# Side-chain swaps in a minibinder against a Cupriavidus sigma factor domain protein

The surface covered by the binder was a hydrophobic stretch near the end of the target's chain, flanked by an arginine and by a leucine and an aspartate from another helix. The target was an RNA polymerase sigma factor 70 region 4 type 2 domain-containing protein from Cupriavidus, and the sequence used may be just one domain of it.

Target sequence: MASNDWVKDRLRSWAAWLHKGNGGRGYGESSLTIDEARTVPVRPFVATFEDECERTHKAVLKLPLDMRKVAMGFYVDGLPACDVAKRVKVSERQAYHMKKTLHVMVKYCLENQNVKRPPFHLLLQSVQ

Starting binder, 93 residues: SKKKGEKAYEKMLKEMKKIEIPLSKLSPEQREFMEDMLSDAQEYFRKEIKKAEEDDDDDDDDDDIEEYEELMKKVLKLLEKIIKNLLDLNKNQ

Co-folded model of the target and the binder:
């Protein structure tokens, strides 16, 4: 639990970053404008926040589709577990389990940026 | 014990051939991804059988069979879901 608190913060930052229109065309559309609007930028410091959100976005994109829906539901859309469960057609208990598995998978992909996907044993933890 | 692991692995391979049938409907890139995923699944299942055989000093064979079957079902469920999601993406293009 405590070891994954920083992952939750990264997902929250990623969600805020997405709500500002990043991610969809976000490769460069907002990087210059957002940097100037947020701070008097020293580019490395502002680029660090954008870089972290882009890395988190890439990590989420490596996950199975159902796990991406869980990330979108809980963090981007702020949905309660019952609504997330409906989106992925599982019980509420399984939706909470998938949220925990999401944190483990995102942590792995952030710590191992060269992998194409989470290791198979983590993928398997997402199945009921 | 060792014979049960071999039978479980053979059954897993047989079930995976059923999963391979829809791969022809995938793009070349999606097919390569699924072939990698199937290989990872086979290696994972083989390693789990090997771990169970190395830790098993008793003769309770029925519990081992159920463990292999449950693991196989879970692996197949994951693979089938991934393939279904890829096929659904292709329909939306």
């Amino acid at each position: 639990m405590a070891s994954n608190d920083w992952v939750k913060d990264r997902l929250r930052s990623w969600a805020a970053w997405l709500h500002k229109g990043n991610g969809g065309r976000g490769y460069g559309e907002s990087s210059l404008t957002i940097d100037e609007a947020r701070t008097v930028p020293v580019r490395p410091f502002v680029a660090t926040f954008e870089d972290e959100c882009e890395r988190t976005h890439k990590a989420v994109l490596k996950l199975p589709l159902d796990m991406r829906k869980v990330a979108m539901g809980f963090y981007v859309d702020g949905l309660p577990a019952c609504d997330v469960a409906k989106r992925v057609k599982v019980s509420e208990r399984q939706a909470y389990h998938m949220k925990k598995t999401l944190h483990v998978m995102v942590k792995y992909c952030l710590e191992n940026q060269n992998v194409k996907r989470p290791p198979f044993h983590l993928l398997l933890q997402s199945v009921q | 014990s060792k014979k049960k692991g071999e039978k479980a692995y053979e059954k897993m391979l047989k079930e995976m051939k059923k999963i391979e049938i829809p791969l022809s409907k995938l793009s070349p890139e999606q097919r390569e991804f699924m072939e990698d995923m199937l290989s990872d699944a086979q290696e994972y299942f083989r390693k789990e059988i090997k771990k169970a055989e190395e830790d098993d000093d008793d003769d309770d064979d029925d519990d081992d069979i159920e463990e292999y079957e449950e693991l196989m079902k879970k692996v197949l469920k994951l693979l089938e879901k991934i393939i279904k999601n890829l096929l659904d993406l292709n329909k939306n293009q």

The binder's second and third helices met the target's hydrophobic F120, L123, L124 and V127, with salt bridges to target R117 and D66 alongside. All structures, and every rise or fall in binding, were computed predictions that no measurement confirmed. Each mutant was made from the best design so far and compared with it, and every swap refers to the binder.

## 1. M37W, K77H and L78W

Binder M37, in helix 2, lay against target F120 and L123. In helix 3, binder K77 touched target V127, and L78 nestled among target F120, L123, L124 and V127. With all three swapped, predicted affinity was much lower. No reliable bound arrangement emerged, perhaps because two tryptophans overcrowded the same patch.

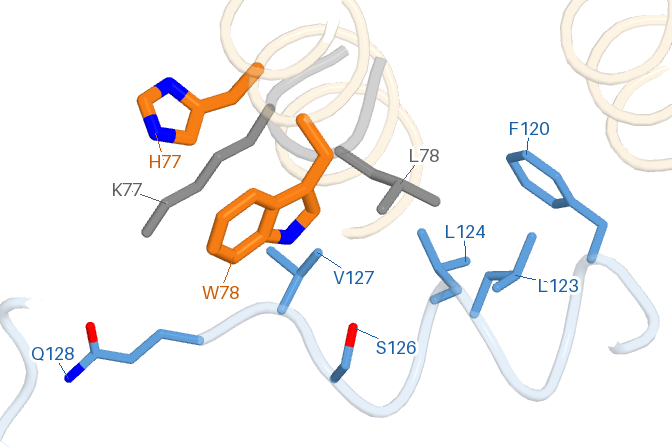
L78W and K77H laid onto the earlier design's pose, with old side chains gray, new ones orange and target residues, including F120, L123, L124 and V127, blue. Throughout, dashed lines are the polar contacts of just the one model drawn; some don't hold up in repeat predictions, and the text doesn't count them.

## 2. L78M and K81H

This mutant changed binder L78, on the hydrophobic patch, and binder K81, which formed a salt bridge with target D66. Predicted affinity came out far lower. Methionine kept the leucine's partners, histidine made a hydrogen bond to D66, and binder K77 lost target V127. Either the missing charge pair or methionine's greater flexibility could have been costly.

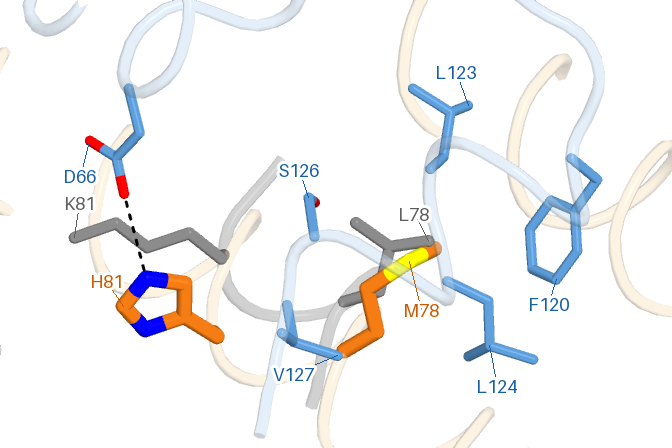
L78M and K81H with target D66, F120, L123, L124 and V127.

## 3. A41F and K74L

Binder A41 in helix 2 sat against target F120, while binder K74 in helix 3 lay along target L124 and V127. The swaps gave much lower predicted affinity. The phenylalanine still met F120, but the leucine touched target Q128 instead of the lysine's partners, and binder K77 gained a hydrogen bond to the V127 backbone. A ring in an alanine-sized space may have shifted the fit, though neither swap was tried alone.

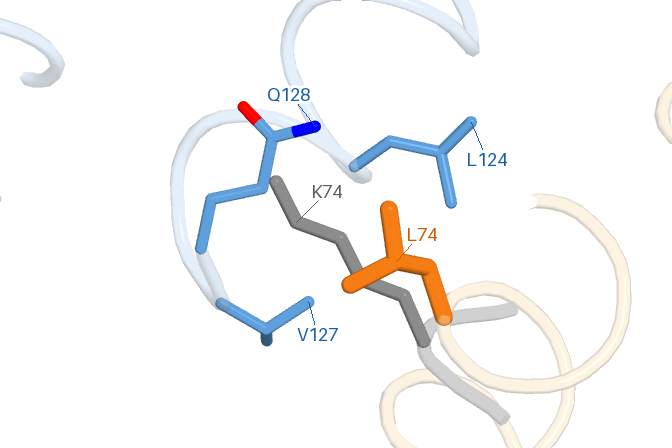
K74L beside target L124, V127 and Q128.

## 4. L79Y

Binder L79 in helix 3 only grazed target F120. Predicted affinity was lower with tyrosine there. The new ring found no lasting target contact, and binder K74 lost target L124, suggesting that the extra bulk disturbed how the helix sat.

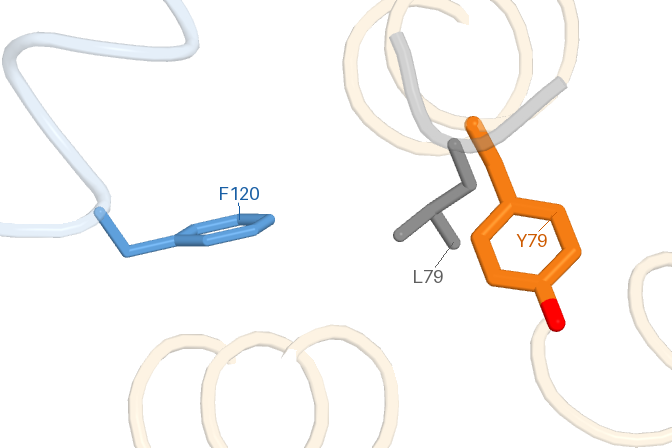
L79Y near target F120.

## 5. Y44S, V75I and N85Y

Binder Y44 in helix 2 covered target F120, H121 and L124. In the binder's third helix, V75 touched target F120 and L124, and N85 touched target L65. This combination left predicted affinity far lower, with no dependable model of the complex. Losing the broad ring at position 44 was a plausible cause, but the other swaps may have contributed.

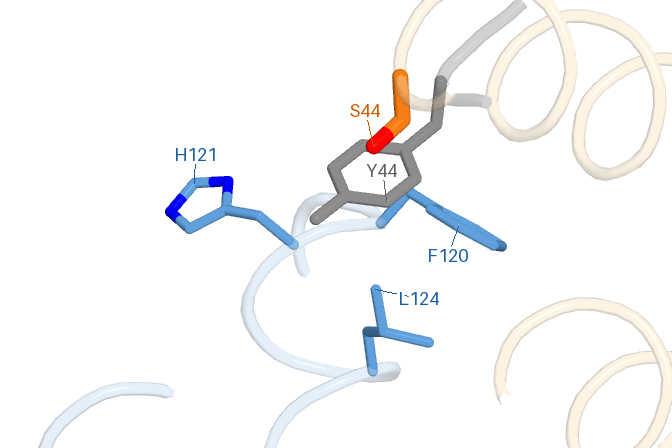
Y44S opposite target F120, H121 and L124.

## 6. V75I and K81R

Binder V75 rested on target F120 and L124, and binder K81 paired with target D66. Predicted affinity was higher after these swaps, and the mutant became the best design so far. Both new residues kept the old partners. Isoleucine's extra carbon may have filled space better, or arginine's broad charged group may have suited the aspartate; the contacts did not settle which.

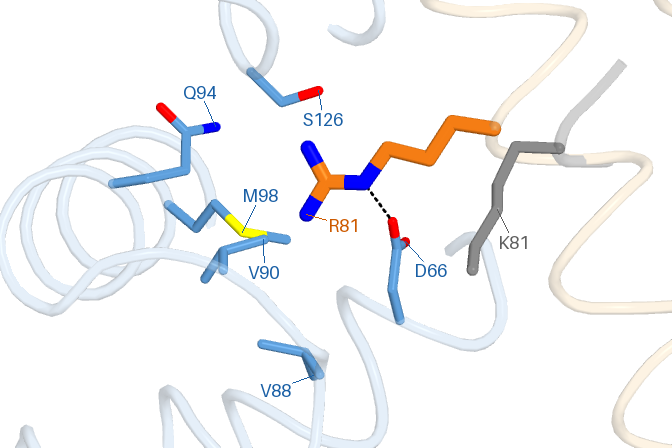
K81R among target D66, V88, M98 and S126.

## 7. D40R, Y44F and R81A

Binder D40 in helix 2 formed a salt bridge with target R117 and touched target F120. Binder Y44 covered target F120, H121 and L124, and binder R81 paired with target D66. The result was much lower predicted affinity, and the binder could not be placed with confidence. Likely liabilities were a positive charge facing R117 and the removal of D66's partner.

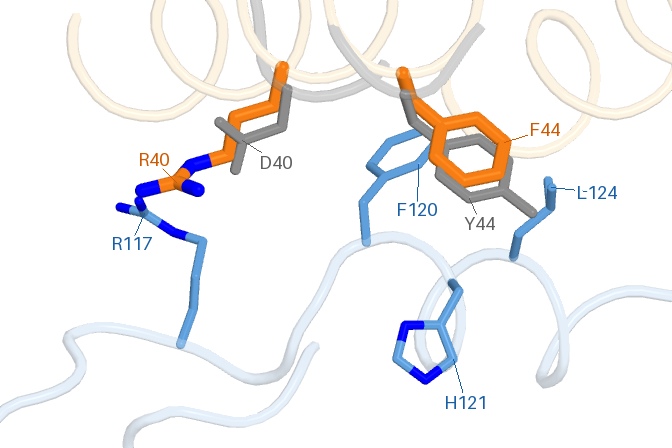
Y44F and D40R with target R117, F120, H121 and L124.

## 8. K77E and N85L

Binder K77 lay against target V127, while binder N85 touched target L65 and now also hydrogen-bonded to target D66. For this pair of swaps, predicted affinity was far lower. The complex was too uncertain to read contacts from. Glutamate might have been unwelcome near the target chain's negatively charged end, though this mutant alone could not separate the swaps.

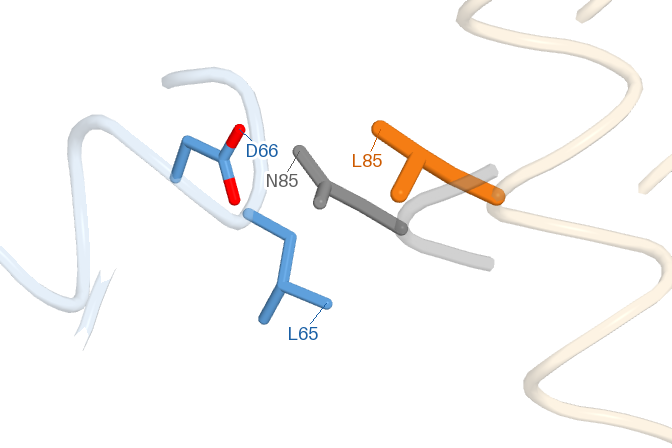
N85L next to target L65 and D66.

## 9. D40F and R81Y

Aromatic rings replaced binder D40 and R81, the salt-bridge partners of target R117 and D66, respectively. Predicted affinity fell much lower, and no convincing bound position was found. Giving up both charge pairs at once may have cost more than the rings could repay.

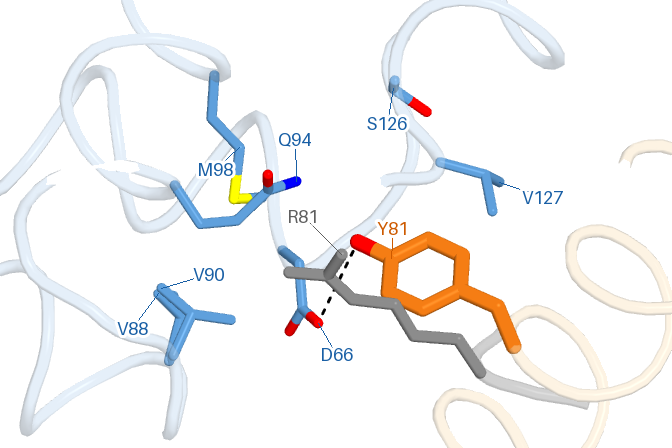
R81Y with target D66, V88, M98 and S126.

## 10. A41V, Y44F and K77M

Binder A41 touched target F120, binder Y44 spanned target F120, H121 and L124, and binder K77 met target V127. The mutant had far lower predicted affinity and no trustworthy docked structure. Crowding by the branched valine was one possibility; loss of the tyrosine hydroxyl or the lysine charge was another.

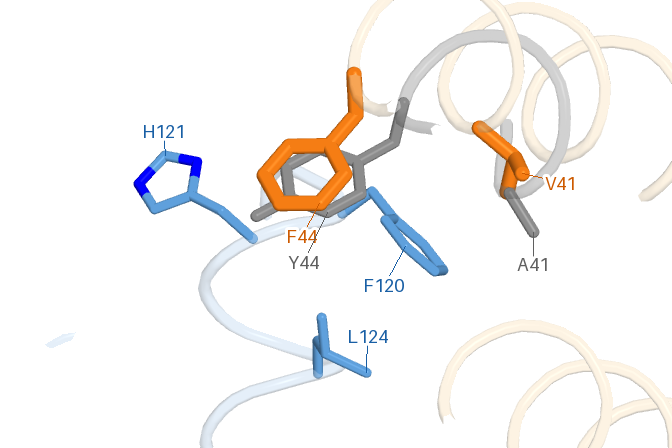
Y44F and A41V beside target F120, H121 and L124.

## 11. M37Q

Glutamine replaced binder M37, which leaned on target F120 and L123. Lower predicted affinity followed. The glutamine only brushed target R117, F120 and L123, although binder D36 gained contact with R117. Since the two side chains are similar in length, the polar amide was probably the poorer match for these nonpolar surroundings.

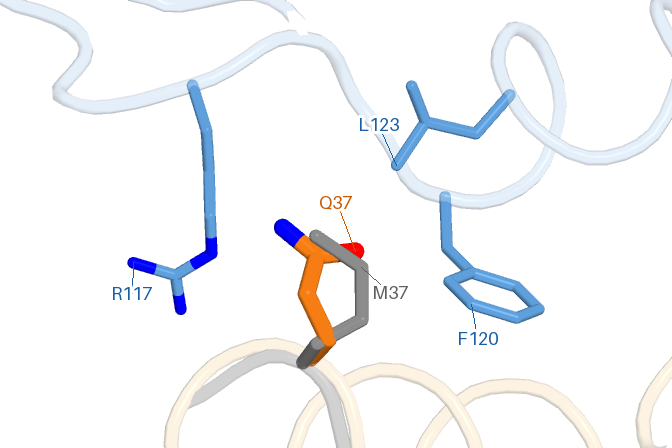
M37Q near target R117, F120 and L123, with the old binder laid onto the new pose.

## 12. L78P

Binder L78 sat amid target F120, L123, L124 and V127. With proline in its place, predicted affinity was much lower, and the binding arrangement was unresolved. Proline cannot donate a helical backbone hydrogen bond, so it probably distorted helix 3 while also removing a central hydrophobic contact.

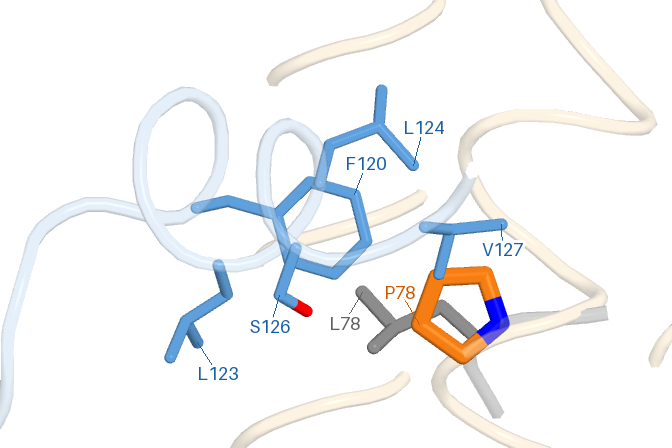
L78P laid onto the earlier design's pose, with target F120, L123, L124 and V127.

## 13. D36E and D40W

Binder D36 and D40, a turn apart in helix 2, both formed salt bridges with target R117, and D40 also touched target F120. Predicted affinity was about unchanged, so the swaps were not kept. Glutamate preserved its bridge, and tryptophan spread over target R117, P119, F120 and L123. Binder F33 gained R117, while binder M37 lost L123. The added packing may have offset the lost charge pair.

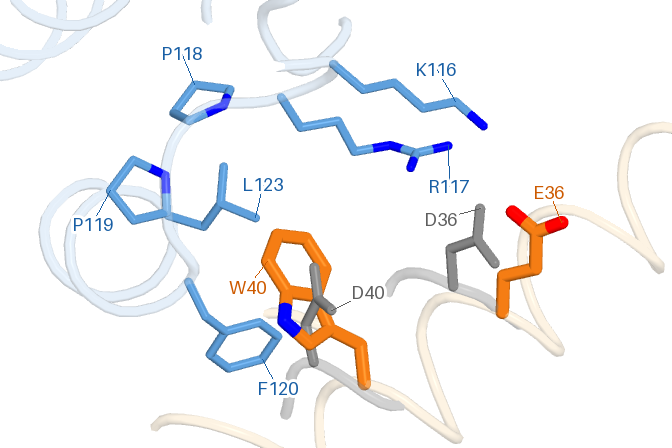
D40W and D36E with target R117, P119, F120 and L123.

## 14. N85L

Here the only change was to binder N85, which touched target L65 and hydrogen-bonded to target D66. Predicted affinity stayed about level, and the swap was set aside. Leucine reached target L65, D66, K69 and V88. Binder F33 and I82 gained target P64 and binder D36 settled against target R117, but binder M37 left target F120 and L123, so gains and losses may have cancelled. This pointed to K77E, alone or in combination, as the problem in mutant 8.

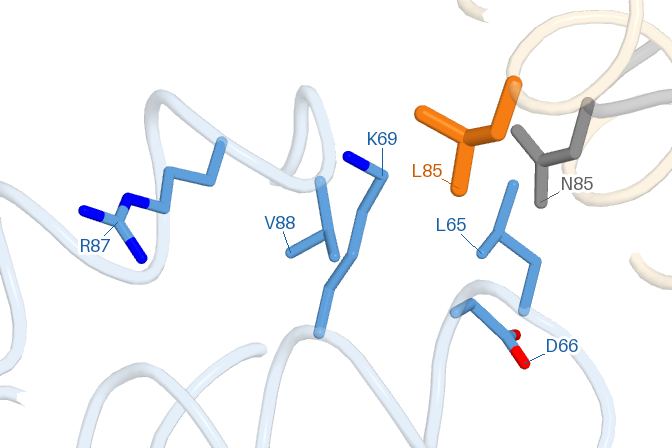
N85L among target L65, D66, K69 and V88.

## 15. L89D

Binder L89, late in helix 3, rested against target L65. Aspartate gave higher predicted affinity and was carried forward with V75I and K81R. It still touched L65, while binder F33 and I82 gained target P64 and binder D36 gained packing against target R117. A negative charge near target K69 may have helped, but no salt bridge to it appeared, so the reason remained uncertain.

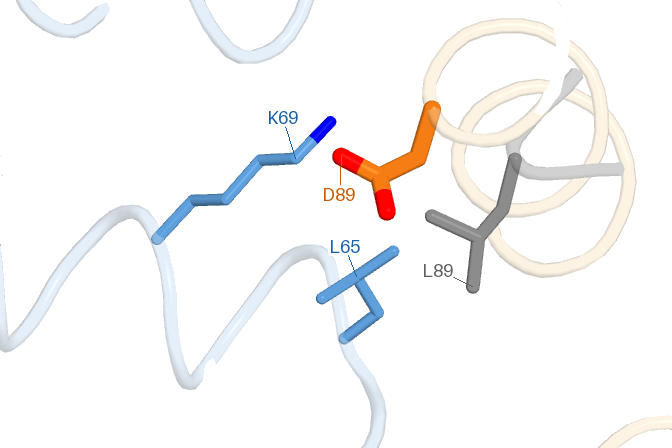
L89D near target L65 and K69.

## 16. A41G, I82N and N85L

Binder A41 touched target F120, and binder I82 in helix 3 touched target P64. Binder N85 now lay against target D66 and V88, hydrogen-bonding to target K69 and the V88 backbone. Together the swaps brought higher predicted affinity, making this the best design so far.

The new asparagine hydrogen-bonded to target D66 and to the backbone of target L65 and D66. The leucine covered target L65, D66, K69 and V88, while the glycine hardly reached F120. Binder D89 traded L65 for a salt bridge with K69, and binder M37 traded F120 for P64. Binder F33 gained target K62, and binder K74 lost target L124. A closer fit around D66 probably outweighed the losses, though no single swap could be credited.

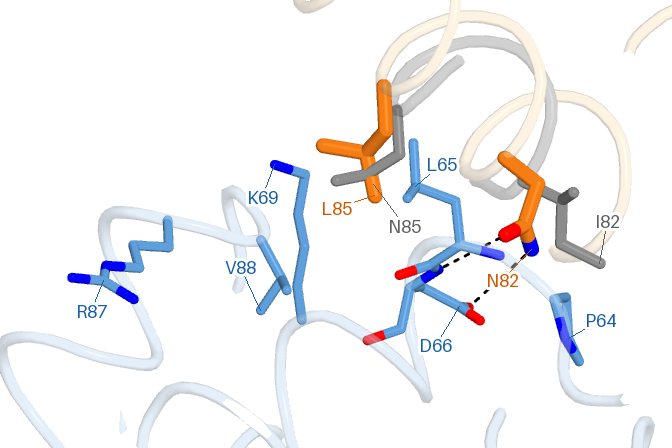
N85L and I82N with target P64, L65, D66, K69 and V88.

## 17. E53I

Binder E53 in helix 2 had no persistent contact with the target. Isoleucine left predicted affinity essentially the same and was not kept. It made no lasting contact either, as expected for a position away from the interface.

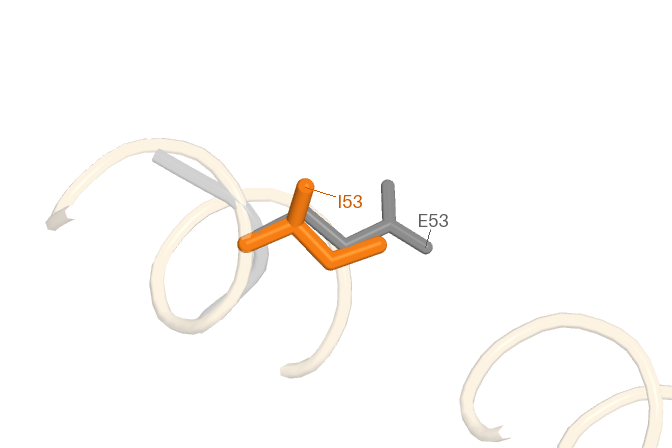
E53I, with no target residue close enough to be drawn.

## The final design and what the target wants

The best design overall was mutant 16, carrying A41G, V75I, K81R, I82N, N85L and L89D. Its predicted affinity was much higher than the starting binder's, and its interface was modelled with confidence.

Final binder: SKKKGEKAYEKMLKEMKKIEIPLSKLSPEQREFMEDMLSDGQEYFRKEIKKAEEDDDDDDDDDDIEEYEELMKKILKLLERNIKLLLDDNKNQ

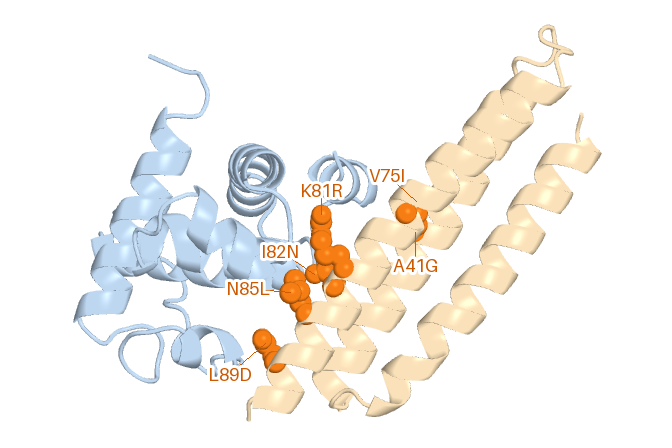
The whole final complex, with the target pale blue, the binder pale orange and side chains that differ from the start as orange spheres.

The predictions favored a closely fitted hydrophobic face over target F120, L123, L124 and V127, built from binder M37, Y44, I75 and L78 and edged by binder K74 and K77. Binder position 41 stayed small, as alanine or glycine, in every retained design.

Around target D66, they favored arginine at binder position 81 for a salt bridge, asparagine at 82 for hydrogen bonds and leucine at 85 for packing, each adopted together with other swaps. Binder F33 covered nearby target K62, L63 and P64. Acidic residues met the basic rim: binder D36 and D40 paired with target R117, binder D88 with target K89, and binder D89 with target K69. Tryptophan at binder position 40 was tolerated alongside glutamate at 36.

Single swaps argued against glutamine at binder position 37, proline at 78 and tyrosine at 79. With less certainty, since the swaps came in groups, the predictions also disfavored extra bulk at 37, 41 or 78, replacing binder Y44, an acid at 77, and losing the positive charge at 81.